User: A histidine in a helical stretch, flanked by serine and asparagine, marks this site on an archaeal peptidase S24/S26A/S26B/S26C domain-containing protein. How does my antibody Fv meet it?

Target: MAQIQAVIVGESMSPTLADGQMVIFSTPEERKPSPNDIVLFSHPYKRMNLVKRISHITDEGKYFMVGDNSDLLSSEDSHNFGPIAGEKIMGVLRETD

Starting Fv: VH: EVQLVQSGGGLVQPGRSLRLSCTASGFTFSGYYMSWVRQAPGKGLEWVGFITIKKYKYTTEYAASVKGRFTISRDDSKSIAYLQMNSLKTEDTAVYYCTRYFGPNAYWGQGTLVTVSS VL: DVVMTQSPLSLPVTPGEPASISCRSSQSLLKDGDVQNLDWYLQKPGQSPQLLIYLVSNRASGVPDRFSGSGSGTDFTLKISRVEAEDVGVYYCMQVLEGGGVTFGPGTKVDIK

Here is the predicted structure of the unmutated complex.
Amino acid sequence: MAQIQAVIVGESMSPTLADGQMVIFSTPEERKPSPNDIVLFSHPYKRMNLVKRISHITDEGKYFMVGDNSDLLSSEDSHNFGPIAGEKIMGVLRETD
Amino acid sequence: EVQLVQSGGGLVQPGRSLRLSCTASGFTFSGYYMSWVRQAPGKGLEWVGFITIKKYKYTTEYAASVKGRFTISRDDSKSIAYLQMNSLKTEDTAVYYCTRYFGPNAYWGQGTLVTVSS
Amino acid sequence: DVVMTQSPLSLPVTPGEPASISCRSSQSLLKDGDVQNLDWYLQKPGQSPQLLIYLVSNRASGVPDRFSGSGSGTDFTLKISRVEAEDVGVYYCMQVLEGGGVTFGPGTKVDIK
């Protein structure tokens, strides 16, 4: 199974993922992203990668991203940059249980 | 197809209350912020406020001109957003639009007229 | 408290000619990165506003490519490369600040002269 390692920066996935935590993602070729998955993806307008949770899939088949941290001031997500095309998703993490 | 169907407008006297409703269909309502915008006759657009989603604790923000008098709420099980308007003033007379937030997700209802007059 | 201004407030146009609308904000919209929450809306006569451009330069679905947006910081521009009769209406710029309020510009009425 192909894997991608990433180090979490920031608080947008707190308390689920902590700043500085190393996380191992599976590539989407073997695990298609679905609602409630945590994903690693390319920001559509900045040269950076983000880690967010999939809230829902739009009628156009795109992925609506949200953070786990309820503090709106610390989170940038699909309410700001819109839903994400599947080819932008580089890694998928499914919560145990 | 996305739809926002508005209701609840009308003529009301100053000091009274009115509740506007915005019924959504064609999208996952619970996953989107909802907003209200008004337009006084012959005037420009004025933001009223917005409400976030359950994950963000349904927090709200309001324009200074309505804060303390207006309350935005939502019922995700019915896919309805509400604007409760209390202590209405004549300067609140406007067409009120509900919106699916702004930016890349934006969609606007047809508007409903609220007239505040003695 | 962000103040948005637009210039001109009234823009008579001849079909087939270009048009340009300016929007200025009292504060830079670059506060937390390169993403700027600056949108353009068109309200045609008797209709609800409709999204034209989001995040400065991205056309909304179904918006013709004769519409383009540009700008950064405090100064933003909407251009129409060749005005058509269906482009008449009032154009509003709008900003959303992170954690702050939403502010519309005063509008630019575009009309056929």
């Amino acid at each position: 199974m192909a894997q991608i390692q990433a180090v979490i920066v920031g608080e947008s996935m707190s308390p689920t993922l902590a700043d500085g935590q190393m996380v191992i993602f599976s590539t989407p070729e073997e695990r298609k992203p679905s609602p409630n998955d945590i994903v690693l993806f390319s920001h559509p307008y900045k040269r950076m990668n983000l880690v967010k949770r999939i809230s829902h899939i739009t009628d156009e088949g795109k992925y609506f991203m949200v953070g786990d941290n309820s503090d709106l001031l610390s989170s940038e997500d699909s309410h700001n940059f819109g839903p994400i095309a599947g080819e932008k998703i580089m890694g998928v993490l499914r919560e145990t249980d | 197809e996305v739809q926002l169907v508005q209701s609840g407008g009308g003529l009301v006297q100053p000091g009274r209350s009115l509740r506007l409703s915005c019924t959504a269909s064609g999208f996952t309502f619970s996953g989107y912020y909802m907003s209200w915008v008004r337009q006084a006759p012959g005037k420009g657009l004025e933001w009223v406020g917005f409400i976030t989603i359950k994950k963000y604790k349904y927090t709200t923000e309001y324009a200074a001109s309505v804060k303390g008098r207006f309350t935005i709420s939502r019922d995700d099980s019915k896919s309805i957003a509400y604007l409760q308007m209390n202590s209405l003033k004549t300067e609140d007379t406007a067409v009120y639009y509900c919106t699916r937030y702004f930016g890349p997700n934006a969609y606007w209802g047809q508007g409903t007229l609220v007239t505040v007059s003695s | 408290d962000v103040v948005m201004t637009q210039s001109p407030l009234s823009l008579p146009v001849t079909p087939g000619e270009p048009a340009s609308i300016s929007c200025r904000s009292s504060q830079s919209l670059l506060k937390d990165g390169d993403v700027q929450n600056l949108d353009w809306y068109l309200q045609k006569p008797g209709q609800s506003p409709q999204l034209l451009i989001y995040l400065v330069s991205n056309r909304a679905s179904g918006v013709p490519d004769r519409f383009s947006g540009s700008g950064s910081g405090t100064d933003f521009t909407l251009k129409i490369s060749r005005v058509e009769a269906e482009d008449v209406g009032v154009y509003y710029c709008m900003q959303v600040l992170e954690g702050g309020g939403v502010t519309f510009g005063p509008g630019t009425k575009v009309d056929i002269k």

Model: Every structure and binding effect here is computed, not measured. That histidine is H79. Target residues carry no prefix, while H: and L: mark the antibody's heavy and light chains, each numbered sequentially.

H:Y33 rests against H79, while H:T28 and H:Y32 meet target H56. CDR-H2 lies along the stretch from V66 to S70, CDR-H3 reaches S78 and G82, and the light chain touches Y45 and K46. This Fv is the parent until a better design replaces it.

User: What does H:Y56S do?

Model: Predicted binding is sharply reduced. This CDR-H2 tyrosine hydrogen-bonds to D77 and the G67 backbone and leans on S70. With serine, the Fv cannot be placed reliably, perhaps because so short a side chain cannot span those partners.

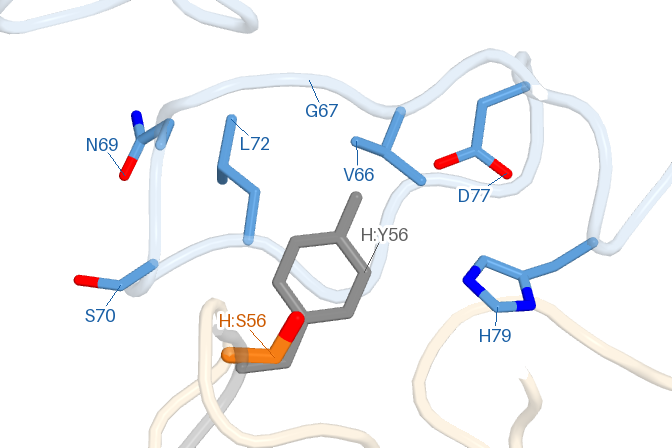
H:Y56S is shown with the old side chain in gray, the new one in orange, and target residues including G67, S70 and D77 in blue. Dashes in these pictures mark polar contacts in a single prediction; the text goes by what most predictions agree on, which may be fewer bonds.

User: And H:K55N + H:N105P?

Model: The pair is predicted to impair binding severely. In the parent, H:K55 forms a salt bridge with D68, and H:N105 hydrogen-bonds to the S78 backbone. The variant has no dependable pose, and neither substitution can be blamed alone.

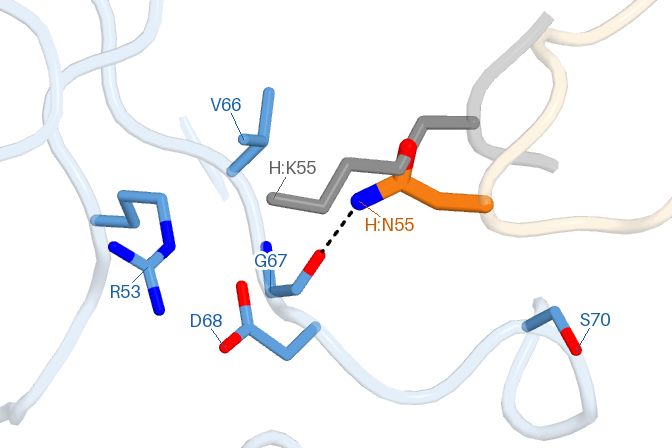
H:K55N is shown with target R53, V66 and D68.

User: What about H:K55F + L:G33S?

Model: Predicted binding is greatly reduced, and the bound arrangement becomes uncertain. Phenylalanine cannot replace the lysine's salt bridge to D68. L:G33 only grazes K46, but its replacement may also contribute.

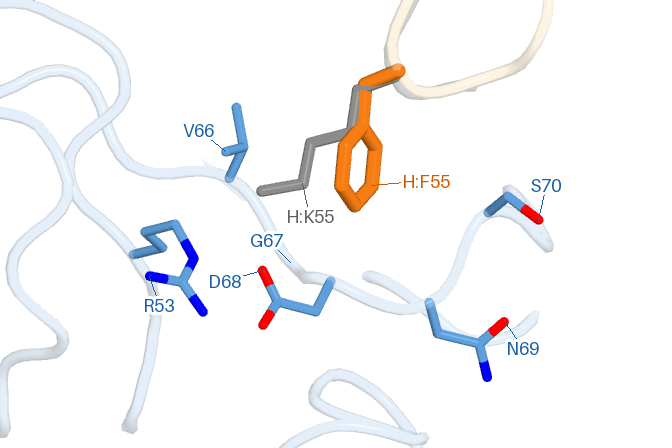
H:K55F is overlaid on the parent's pose, near target R53, V66 and D68.

User: How does H:K55Q + H:Y56H fare?

Model: The modelled interface improves, and this design becomes the parent. Glutamine trades the salt bridge for hydrogen bonds to D68 and the G67 backbone, and it removes a positive charge near R53, plausibly easing repulsion. Histidine keeps the tyrosine's G67 and S70 contacts but loses D77.

The pose also shifts: L:N37 now hydrogen-bonds to N80 and L:Y54 to Y45, while L:L55 meets F81. The credit belongs to the pair.

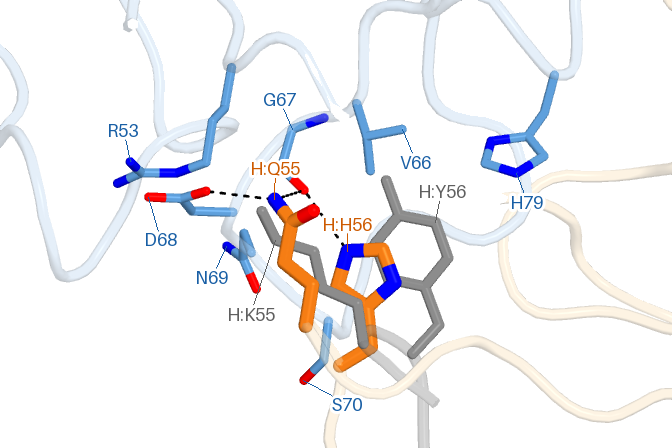
H:K55Q + H:Y56H is shown with target R53, G67, D68 and S70.

User: What happens with H:Y32I + H:H56R?

Model: Predicted binding is much reduced. H:Y32 hydrogen-bonds to target H56 and lies against it and F64, while H:H56 holds G67 and S70. Replacing both rings leaves no trustworthy pose, and their separate effects are unknown.

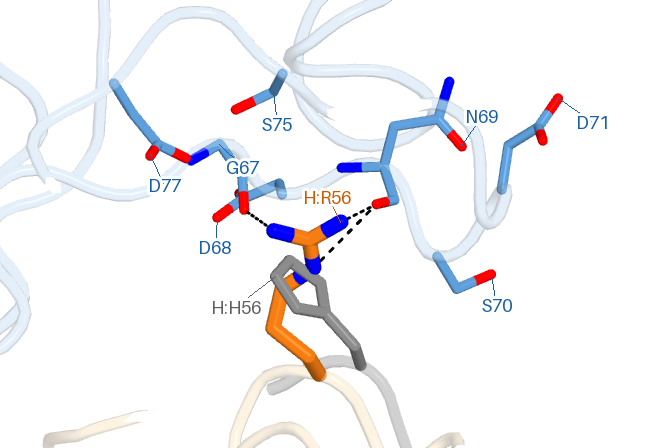
H:H56R is shown with target G67, S70 and D77.

User: And H:N105Y?

Model: The modelled interface deteriorates. Asparagine touches F64 and bonds to the S78 backbone, whereas tyrosine lies against P83. Neighbouring H:P104 loses G82, and a new bond from the H:Y33 backbone to H79 apparently does not compensate.

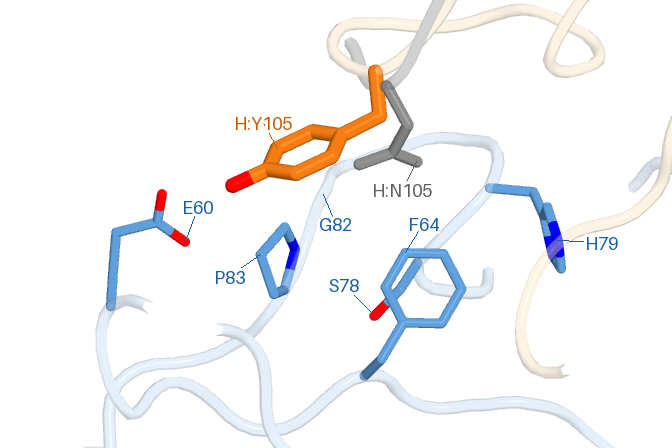
H:N105Y is shown with target F64, S78, G82 and P83.

User: What does H:P104R do?

Model: It is predicted to impair binding heavily. This CDR-H3 proline nestles against N80, F81 and G82, and with arginine no convincing complex emerges. A compact ring that restrains the loop probably suits this surface better than a long, charged chain.

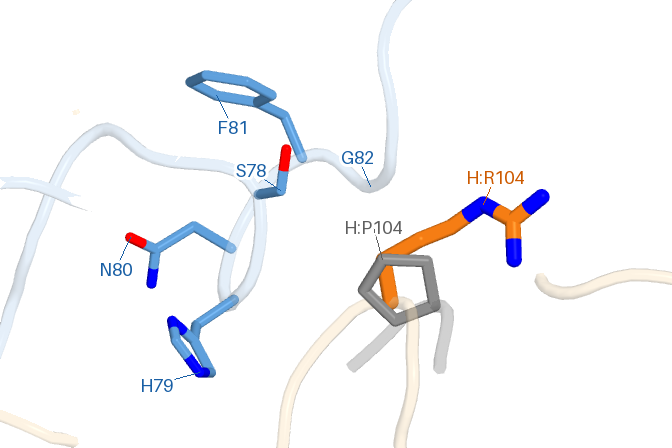
H:P104R is shown with target N80, F81 and G82.

User: How about H:G103T + H:N105F?

Model: Predicted binding is sharply reduced, with no reliable placement of the Fv. H:G103 only brushes H79, though glycine may permit a loop shape that threonine resists. Phenylalanine cannot make the asparagine's side-chain hydrogen bond to S78. Either change could be responsible.

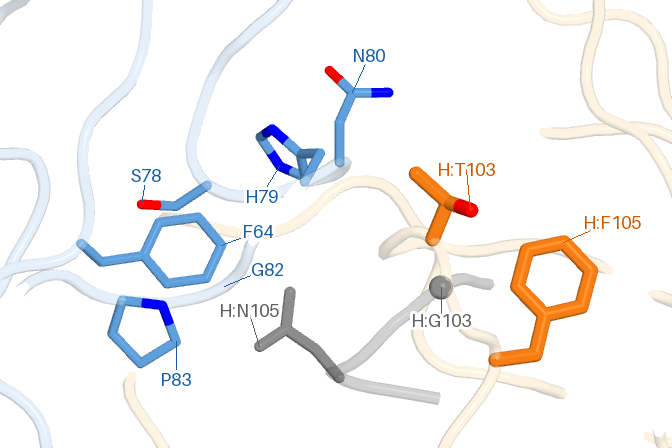
H:G103T + H:N105F is overlaid on the parent's pose, near target F64, S78 and H79.

User: And L:Y54R + L:L55S?

Model: Together they are predicted to impair binding greatly. Framework residue L:Y54 hydrogen-bonds to Y45 and rests on it, while L:L55 in CDR-L2 contacts Y45 and F81. The variant's pose is unresolved, possibly because those aromatic residues lose their nonpolar cover.

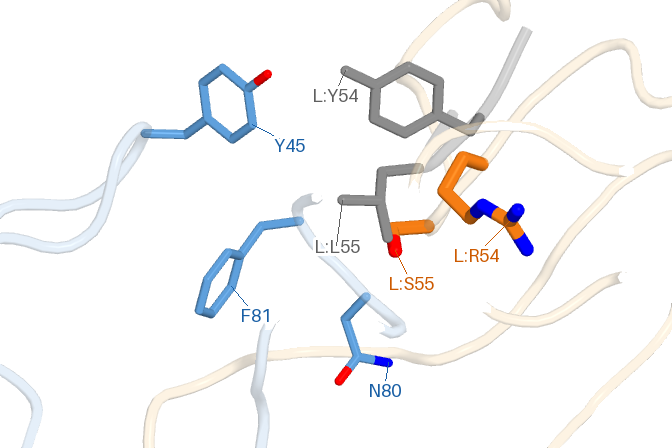
L:Y54R + L:L55S is shown with target Y45, N80 and F81.

User: What comes of H:G31Y?

Model: The modelled interface deteriorates markedly. This CDR-H1 glycine skims S55, H56, F64 and H79. Tyrosine settles against target H56, but H:T28 loses its contact there, suggesting that the added bulk displaces existing packing.

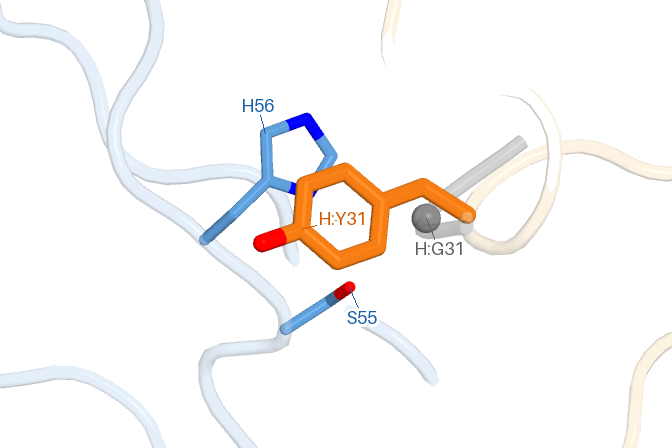
H:G31Y is shown with target S55 and H56.

User: What about L:E98R?

Model: Predicted binding is improved, making this the new parent. In CDR-L3, glutamate bonds to S74 through its own backbone. Arginine instead lies along L73 and S75 and hydrogen-bonds to their backbones, although the bond from L:N37 to N80 disappears. Its long side chain offers donors to backbone carbonyls, and its charge may suit the neighbourhood of E76.

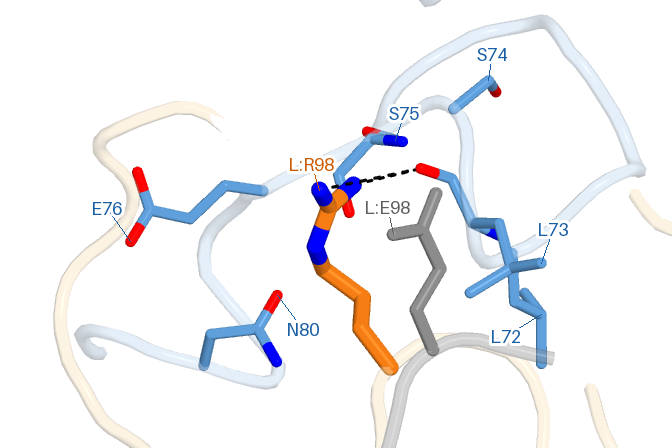
L:E98R is shown with target L73, S74, S75 and E76.

User: And H:H56Y?

Model: The modelled interface improves, so the restored tyrosine is carried forward. It keeps G67 and S70, adds packing against L72 and recovers the D77 hydrogen bond, probably through its longer reach. Nearby, H:K57 meets S70 and H:Q55 switches its D68 bond to the backbone, while H:F50 loses L72 and H:Y101 loses its packing against H79. A substitution that arrives in a successful pair, as the histidine does, need not be the best at its position.

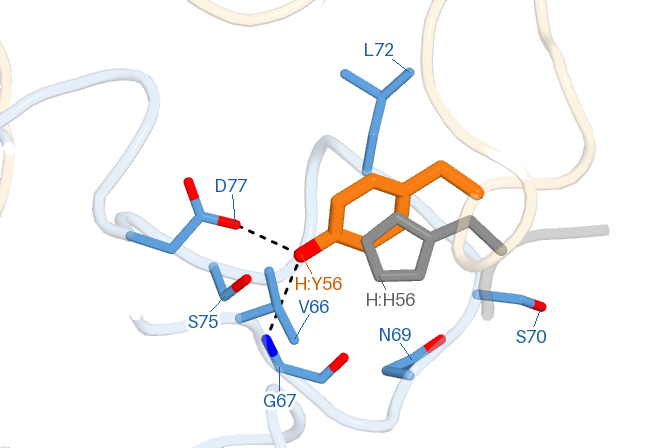
H:H56Y is shown with target G67, S70, L72 and D77.

User: How does L:N37Y fare?

Model: It is predicted to impair binding. The asparagine now scarcely reaches N80, whereas tyrosine presses against it and hydrogen-bonds to E76. However, CDR-L1 loses its backbone bonds from L:G33 to K46 and from L:V35 to E76. That seems to outweigh the gains, even with acidic L:D34 no longer close to E76.

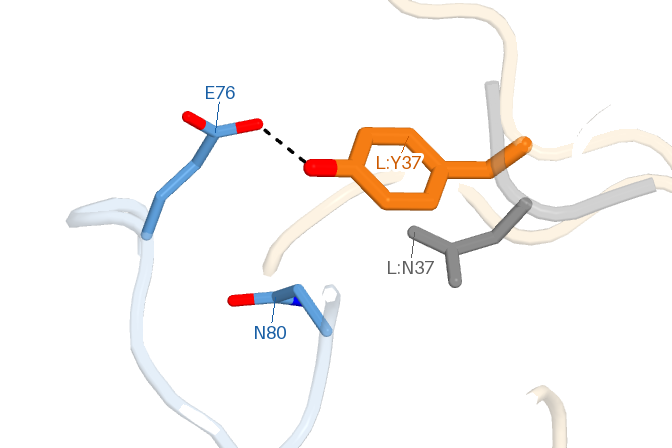
L:N37Y is shown with target E76 and N80.

User: What does H:Y33R do?

Model: Predicted binding is reduced. Arginine still lies against H79, bonds to it through its own backbone and reaches the L73 backbone. L:R98 exchanges its L73 bond for one to S74, and H:Y101 and L:V35 gain packing. These contacts do not readily explain the decline.

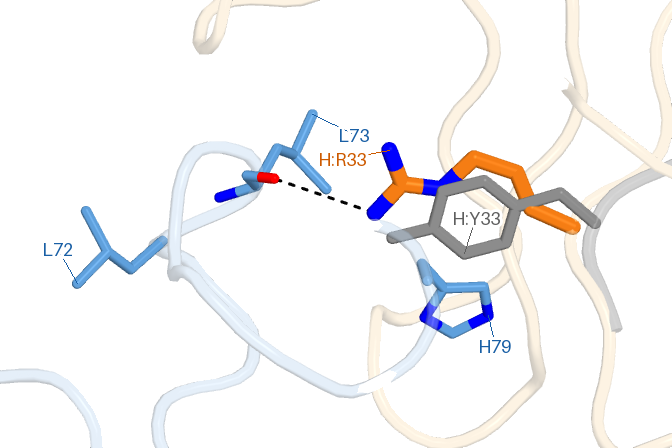
H:Y33R is shown with target L72, L73 and H79.

User: And L:R98P?

Model: The modelled interface deteriorates. Arginine engages L73, S75 and E76, whereas proline, which has no hydrogen-bond donor, makes no lasting contact. L:V35 also loses Y45 and its E76 bond, and H:Y56 loses L72. Gains elsewhere, including a salt bridge from H:K57 to D71, appear insufficient.

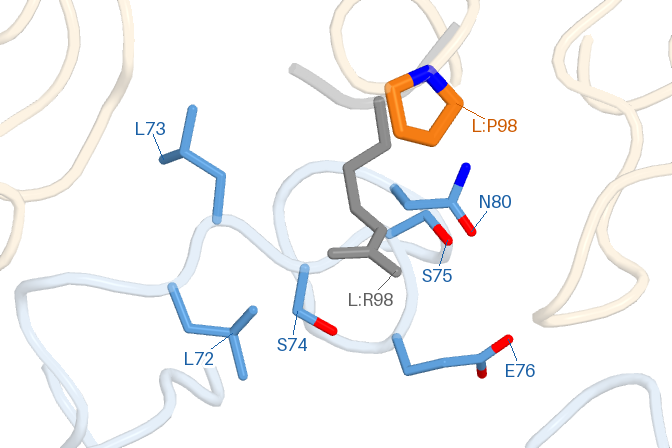
L:R98P is shown with target L73, S75 and E76.

User: What about L:V35A?

Model: Predicted binding is essentially unchanged, and the parent keeps valine. Alanine gives up packing against Y45 and N80 but retains the backbone hydrogen bond to E76, suggesting that the main chain matters more here.

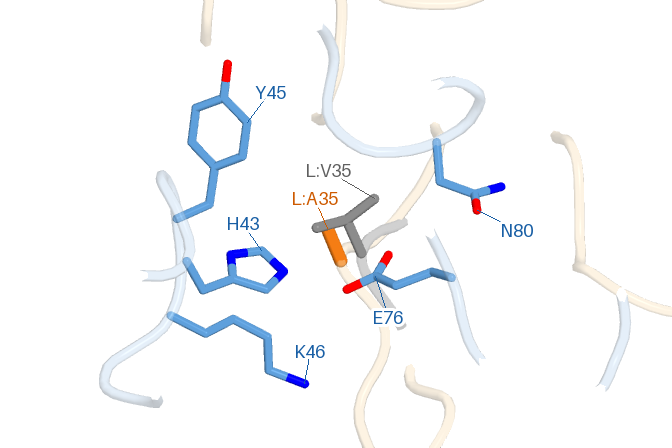
L:V35A is shown with target Y45, E76 and N80.

User: What happens with H:N105W + L:Y54M?

Model: The modelled interface deteriorates severely. Tryptophan spreads over F64, S78, H79, G82 and P83, but the S78 hydrogen bond vanishes and H:P104 loses N80, F81 and G82. At L:54, tyrosine in this parent and methionine in the variant both merely brush Y45. Crowding in CDR-H3 is plausible, though the substitutions are not tested separately.

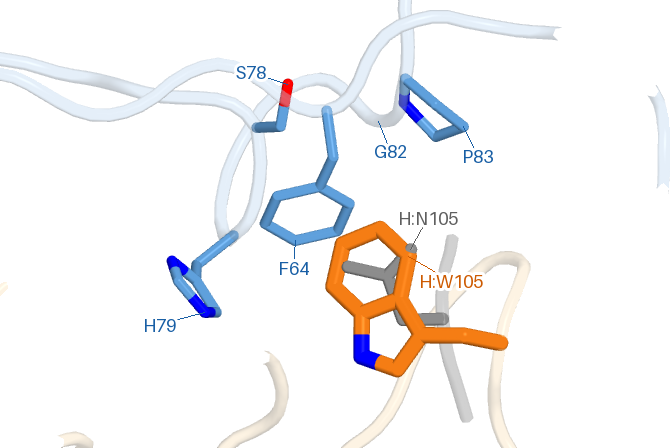
H:N105W is shown with target F64, S78, H79, G82 and P83.

User: And H:Y101M?

Model: Predicted binding is greatly reduced, and no credible pose remains. The tyrosine hardly meets H79, so direct contacts do not explain this. Its ring may support the shape of CDR-H3.

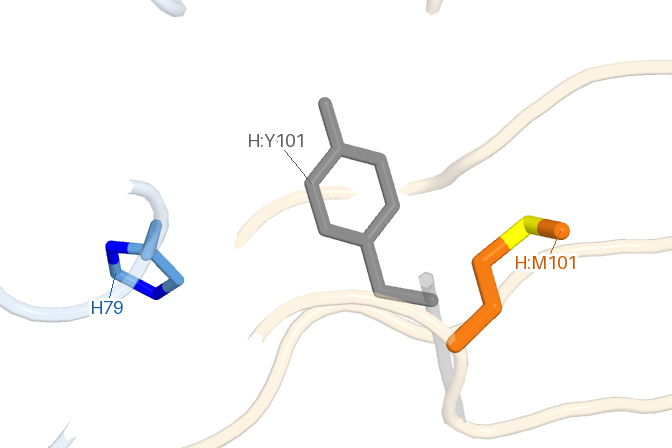
H:Y101M is shown with target H79.

User: Which design is best overall?

Model: The one carrying H:K55Q + L:E98R, with the original tyrosine at H:56. Its predicted binding is greatly improved over the starting Fv, though confidence in the modelled interface is moderate.

Final Fv: VH: EVQLVQSGGGLVQPGRSLRLSCTASGFTFSGYYMSWVRQAPGKGLEWVGFITIKQYKYTTEYAASVKGRFTISRDDSKSIAYLQMNSLKTEDTAVYYCTRYFGPNAYWGQGTLVTVSS VL: DVVMTQSPLSLPVTPGEPASISCRSSQSLLKDGDVQNLDWYLQKPGQSPQLLIYLVSNRASGVPDRFSGSGSGTDFTLKISRVEAEDVGVYYCMQVLRGGGVTFGPGTKVDIK

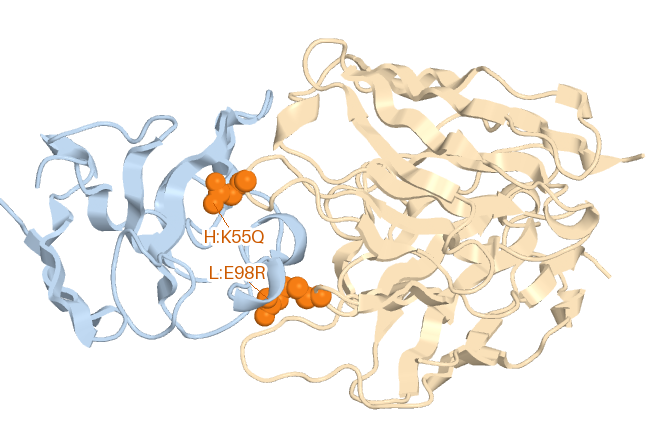
The whole final complex is shown with the target in pale blue, the Fv in pale orange, and the side chains changed by H:K55Q + L:E98R as orange spheres.

User: What does this target want from a binder?

Model: The predictions favor hydrogen bonds to the target's exposed backbone, supported by close packing. That means tyrosine at H:56 to span G67 and D77, arginine at L:98 along L73 and S75, and a small, polar asparagine at H:105 for S78. Neutral glutamine at H:55 fits beside G67 and D68, although it is never tested alone.

They also favor keeping proline at H:104 against N80 to G82, tyrosine at H:33 and H:101 near H79, and glycine at H:31. Support for aromatic H:Y32 and nonpolar L:L55 comes only from paired substitutions, while L:35 tolerates alanine.

They disfavor large aromatics at H:31, H:105 and L:37, where new contacts come at the expense of the neighbours' existing ones, as well as serine at H:56 and proline at L:98.